Side-chain replacements in an antibody Fv modelled against a BON domain-containing protein

The target is a BON domain-containing protein from the Terrabacteria group: MNGTQHSIYSIRLEGHLDQSWSEWLGGMTITSKENGETLITGVVVDQAALHGLLARIRDLNLRLISIIREGEMGENE

The starting Fv, numbered sequentially along each chain, is: VH: EVQLVQSGAEVKKPGSSVKVSCKASGYTFTSYNMNWVRQAPGQGLEWMGEILLRFDRAFYAQKFQGRVTITADKSTSTAYMELSSLRSEDTAVYYCARTRDPYSGSAGMAYWGQGTTVTVSS VL: DIQMTQSPSSLSASVGDRVTITCRISENAYDYLAWYQQKPGKAPKLLIYAADNLEDGVPSRFSGSGSGTDFTLTISSLQPEDFATYYCQHVLQKPTTFGQGTKLEIK

All structures are computed, and every effect described reflects how a predicted interface is rated rather than any measurement.

The first mutant has alanine in place of heavy Pro102 and tyrosine in place of heavy Ser104, both in CDR-H3. The proline rests on target Thr31, and the serine hydrogen-bonds to target Ser10 and Glu70. The mutant comes out behind in the prediction, so the starting design remains the parent, the design on which further replacements are made. No reliable binding mode emerges. Tyrosine may crowd a small polar site, or alanine may loosen the loop, but the two effects cannot be separated.

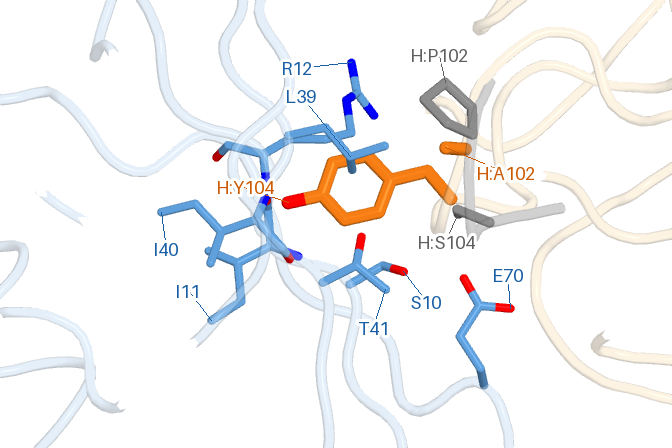
Heavy Tyr104 and Ala102 are laid onto the parent's pose near target Ser10, Thr41 and Glu70, with old side chains gray, new ones orange and target residues blue. Only one of the repeated predictions is pictured each time, with dashes for its possible hydrogen bonds; the description keeps to bonds found in a majority of the models.

Tryptophan in place of light Ala50 enlarges a CDR-L2 residue that only grazes target Arg12. This mutant is expected to be a stronger binder and becomes the parent. The indole lies against target Arg12, Lys33 and Glu37, and light Tyr32 now also meets that arginine. Covering these long side chains probably outweighs a new approach of like charges between heavy Arg100 and target Lys33.

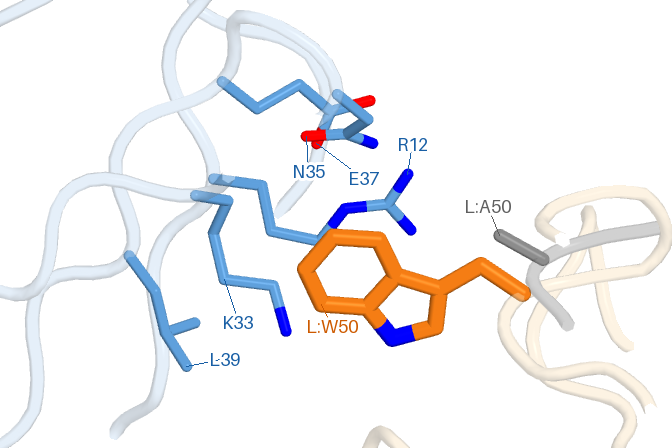
Tryptophan replaces light Ala50 beside target Arg12, Lys33 and Glu37.

In CDR-L3, isoleucine is put in place of light Lys94, which forms a salt bridge with target Glu70 and a hydrogen bond to its backbone. The prediction puts the mutant far behind, and lysine stays. The complex cannot be modelled with confidence, plausibly because a hydrocarbon side chain can supply neither polar interaction.

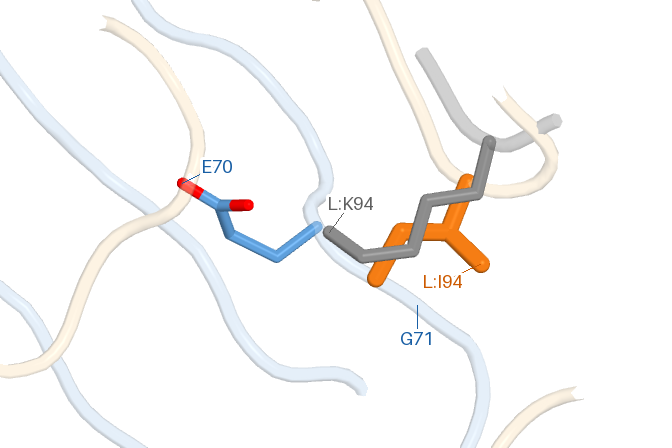
Isoleucine replaces light Lys94 near target Glu70 and Gly71.

The same loop next receives tyrosine in place of light Leu92, which scarcely reaches target Ile68. A weaker binder is expected, and the parent is kept. The ring does settle against target Ile68, so the contacts do not explain the loss.

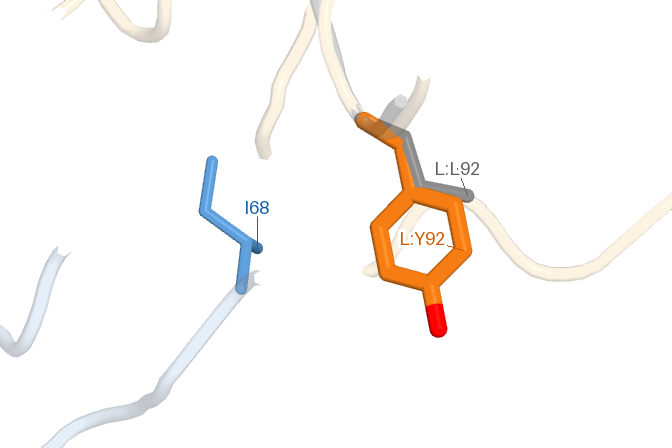
Tyrosine replaces light Leu92 next to target Ile68.

Arginine in place of heavy Ser104 is combined with aspartate in place of light Lys94. Both original residues bond to target Glu70, and the serine also bonds to target Ser10. The pair comes out far behind in the prediction and is dropped. No dependable pose is found. Aspartate could repel the glutamate and arginine could be too long for the serine's site, though neither can be blamed alone.

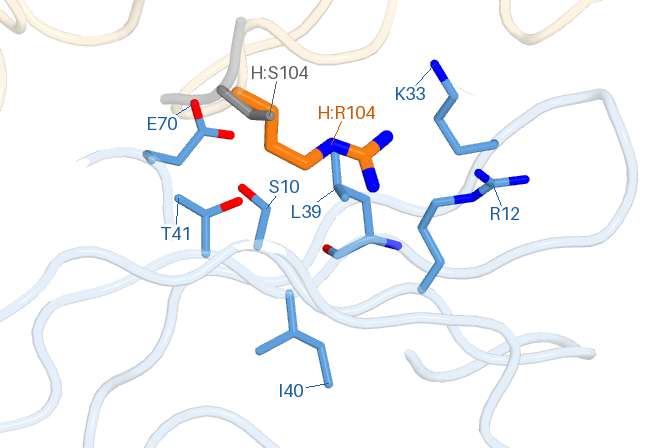
Arginine in place of heavy Ser104 is laid onto the parent's pose near target Ser10, Leu39 and Glu70.

Another double mutant has aspartate in place of heavy Ser106 and tyrosine in place of light Trp50. The CDR-H3 serine brushes target Ile68 and Glu70, while the tryptophan covers target Arg12, Lys33 and Glu37. It is expected to be a much weaker binder, and neither replacement is retained. Its placement is uncertain. An acid near target Glu70, the loss of the indole, or both may be responsible.

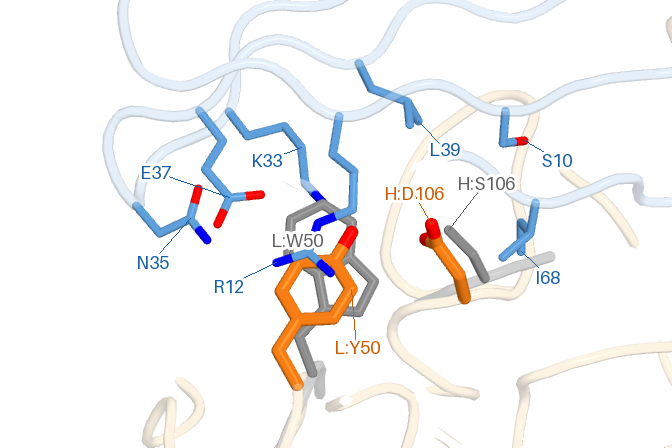
Light Tyr50 and heavy Asp106 appear with target Arg12, Lys33, Glu37 and Ile68.

Glutamine in place of light Trp50 sets a flexible amide where the indole meets target Arg12, Lys33 and Glu37. Mutant and parent come out about level in the prediction, and tryptophan is kept. Glutamine still lies against target Arg12 and hydrogen-bonds to target Lys33, while heavy Arg100 leaves that lysine for a salt bridge with target Glu34. Polar contacts apparently make up for the lost packing.

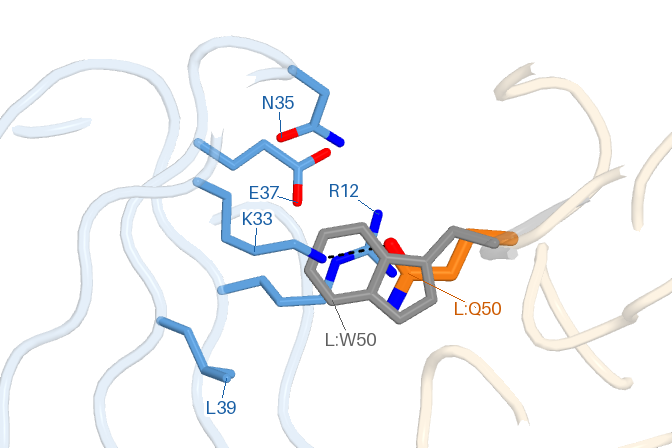
Glutamine replaces light Trp50 among target Arg12, Lys33 and Glu37.

In CDR-L1, asparagine goes in place of light Tyr32, which contacts target Arg12, Ser66 and Ile68 and hydrogen-bonds to that serine. The mutant falls far behind in the prediction and is set aside. It has no convincing pose, probably because a short amide cannot span the surface that the ring and its hydroxyl reach.

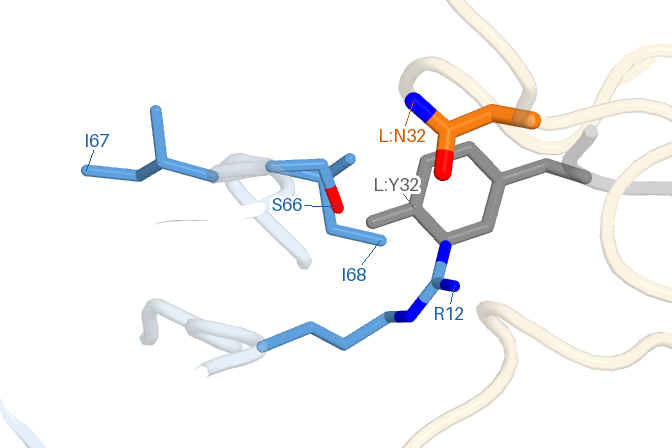
Asparagine replaces light Tyr32 near target Arg12, Ser66 and Ile68.

Proline in place of heavy Phe55 alters a CDR-H2 residue seated on target Ile8, Thr41, Gly42, Val43 and Met73. Much weaker binding is predicted, leaving the parent unchanged. The Fv is not reliably placed. Proline likely leaves this largely hydrophobic patch uncovered and may also distort the loop.

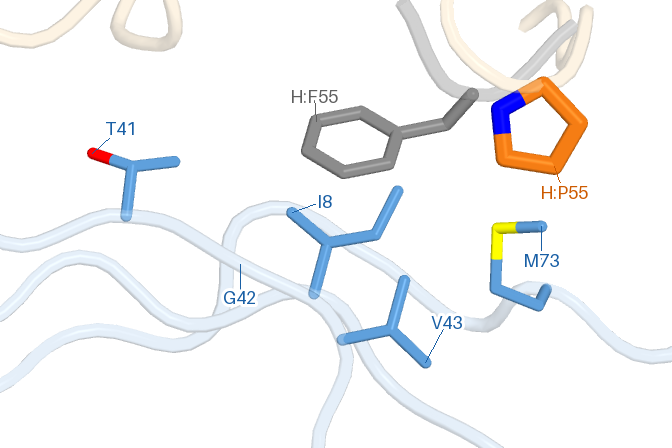
Proline in place of heavy Phe55 is laid onto the parent's pose by target Ile8, Val43 and Met73.

With glutamate in place of light Trp50, an acid takes the indole's position over target Arg12, Lys33 and Glu37. The prediction is essentially unchanged, and tryptophan again stays. Glutamate forms salt bridges with target Arg12 and Lys33 and a hydrogen bond with target Asn35, and heavy Arg100 shifts from target Lys33 to Glu34. These gains may be offset by reduced packing and by the like charge of nearby target Glu37.

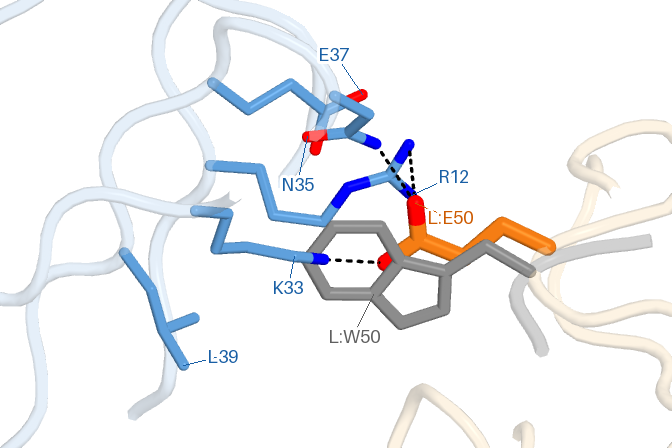
Glutamate replaces light Trp50 beside target Arg12, Lys33, Asn35 and Glu37.

Tyrosine in place of heavy Ser106 adds a ring where the serine lightly contacts target Ile68 and Glu70. This mutant comes out far behind in the prediction and is not adopted. No trustworthy complex is obtained, which suggests that the sparse contacts of the serine do not mean there is room for a large residue.

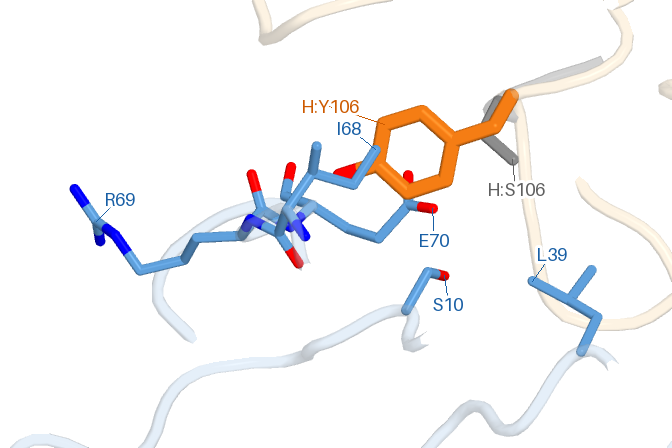
Tyrosine in place of heavy Ser106 is laid onto the parent's pose near target Ile68 and Glu70.

The next mutant has tryptophan in place of heavy Phe55, the ring on target Ile8, Thr41, Gly42, Val43 and Met73. It comes out ahead in the prediction and becomes the parent. Tryptophan keeps all these partners except target Thr41. Since it gains no new ones, the benefit may come from a broader ring covering the same hydrophobic patch, a reading consistent with the proline result.

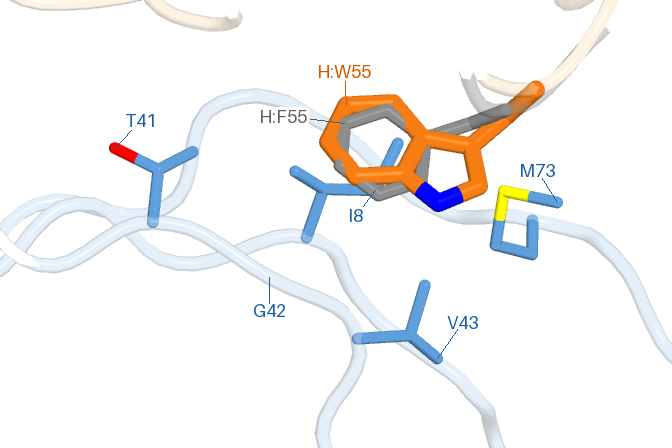
Tryptophan replaces heavy Phe55 against target Ile8, Gly42, Val43 and Met73.

CDR-H3 then receives threonine in place of heavy Arg100 and asparagine in place of heavy Tyr103. The arginine sits near the like charge of target Lys33, and the tyrosine leans on target Thr29 and Thr41. A much stronger binder is expected, and both replacements are carried forward. Threonine makes only marginal contact with target Lys33, and asparagine hydrogen-bonds to target Thr29. Elsewhere, heavy Leu52 gains contact with target Ile8, and heavy Phe59 with target Glu72 and Met73, while light Lys94 loses a hydrogen bond to the backbone of target Glu70. Relief of repulsion, the new hydrogen bond and closer CDR-H2 packing may all contribute, but the share of each replacement is unknown.

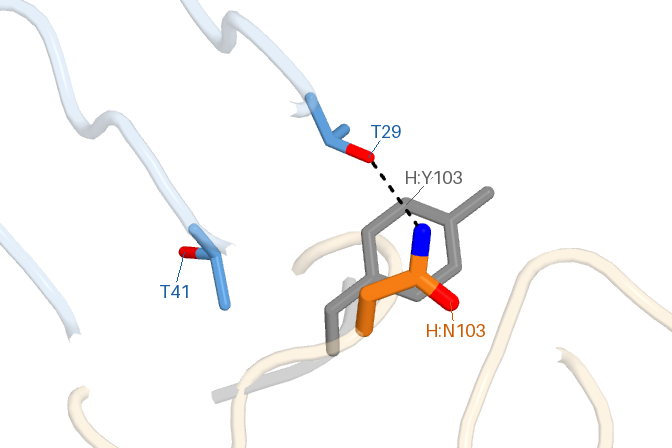
Asparagine replaces heavy Tyr103 near target Thr29 and Thr41.

Asparagine in place of light Tyr49 changes a framework residue that lies against target Lys33. The prediction leaves this mutant far behind, so tyrosine is retained. The pose becomes uncertain, suggesting that the ring supports the interface around that lysine despite lying outside the CDRs.

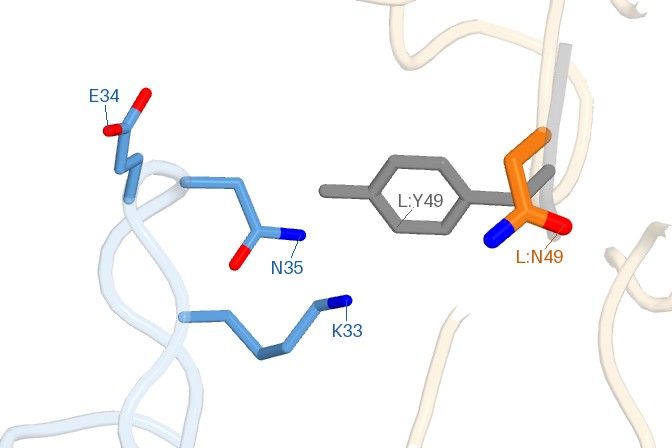
Asparagine replaces light Tyr49 near target Lys33, Glu34 and Asn35.

Glutamine is put in place of light Lys94, which in this parent holds target Glu70 by a salt bridge and a hydrogen bond between backbones. The mutant is expected to be a weaker binder and is not kept. The backbone bond survives and light Gln93 now meets target Glu70, but the salt bridge disappears, as does the contact of heavy Phe59 with target Gly71. Together with the isoleucine result, this points to the value of a positive charge here.

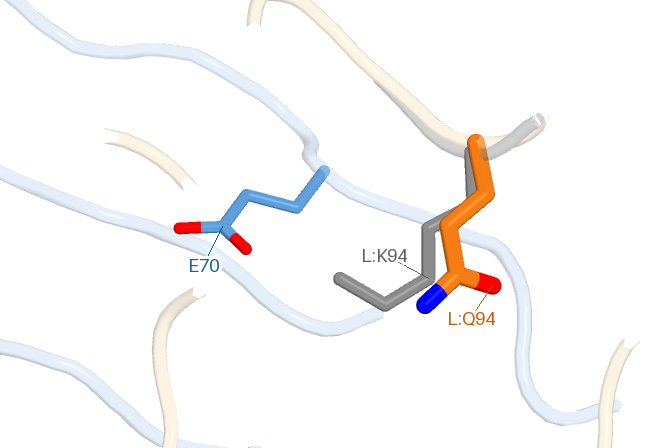
Glutamine replaces light Lys94 opposite target Glu70.

Asparagine in place of light Trp50 exchanges the indole, now resting on target Arg12, Lys33, Glu37 and Leu39, for a small amide. The mutant comes out far behind in the prediction, and the parent stands. The Fv adopts a different pose, in which the asparagine just reaches target Arg63. It may be too short to make the contacts available to glutamine and glutamate, although those were tested in an earlier parent.

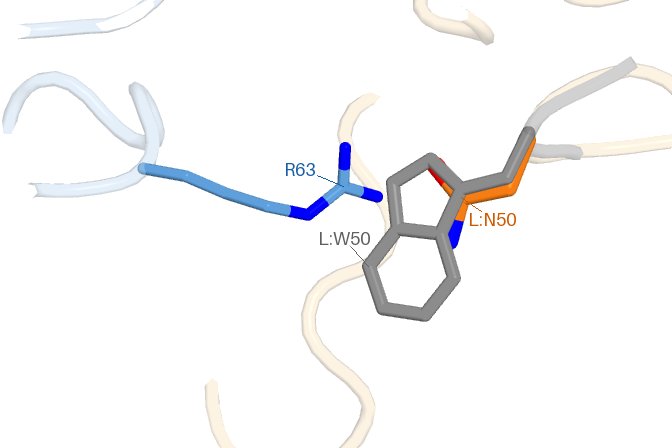
Asparagine in place of light Trp50 is shown near target Arg63, with the parent laid onto the new pose.

The best design overall thus has tryptophan in place of both light Ala50 and heavy Phe55, threonine in place of heavy Arg100 and asparagine in place of heavy Tyr103. It comes out far ahead of the start in the prediction, with a confidently modelled interface. Its sequence is: VH: EVQLVQSGAEVKKPGSSVKVSCKASGYTFTSYNMNWVRQAPGQGLEWMGEILLRWDRAFYAQKFQGRVTITADKSTSTAYMELSSLRSEDTAVYYCARTTDPNSGSAGMAYWGQGTTVTVSS VL: DIQMTQSPSSLSASVGDRVTITCRISENAYDYLAWYQQKPGKAPKLLIYWADNLEDGVPSRFSGSGSGTDFTLTISSLQPEDFATYYCQHVLQKPTTFGQGTKLEIK

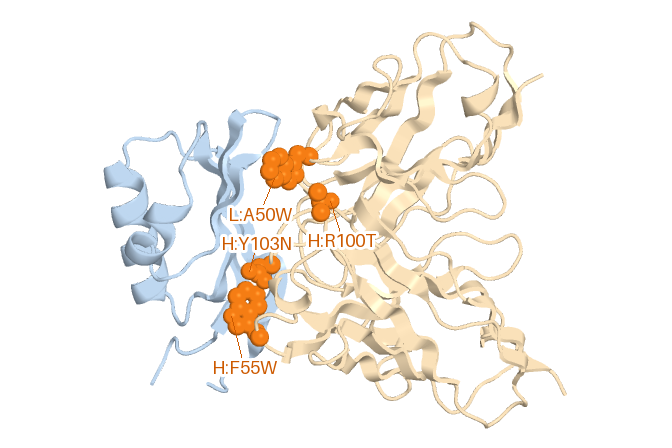
The final complex shows the target in pale blue, the binder in pale orange and the replaced side chains as orange spheres.

Against this target, the predictions favor aromatic side chains laid across its strands. Tryptophan is preferred at heavy 55, over target Ile8, Val43 and Met73, and tyrosine at light 32 and 49, against target Ile68 and Lys33 respectively. Light 50 appears to need enough reach to engage target Arg12 and Lys33, which tryptophan, glutamine and glutamate provide about equally. Target Glu70 is best served by lysine at light 94, with heavy Ser104 as another polar partner. In CDR-H3, the predictions favor heavy Thr100 and Asn103 as a pair. They disfavor tyrosine at heavy 106 or light 92, proline at heavy 55, loss of the positive charge at light 94, and shortening of light 32, 49 or 50 to asparagine. Large residues at heavy 104 also look unfavorable, although they are seen only alongside other replacements.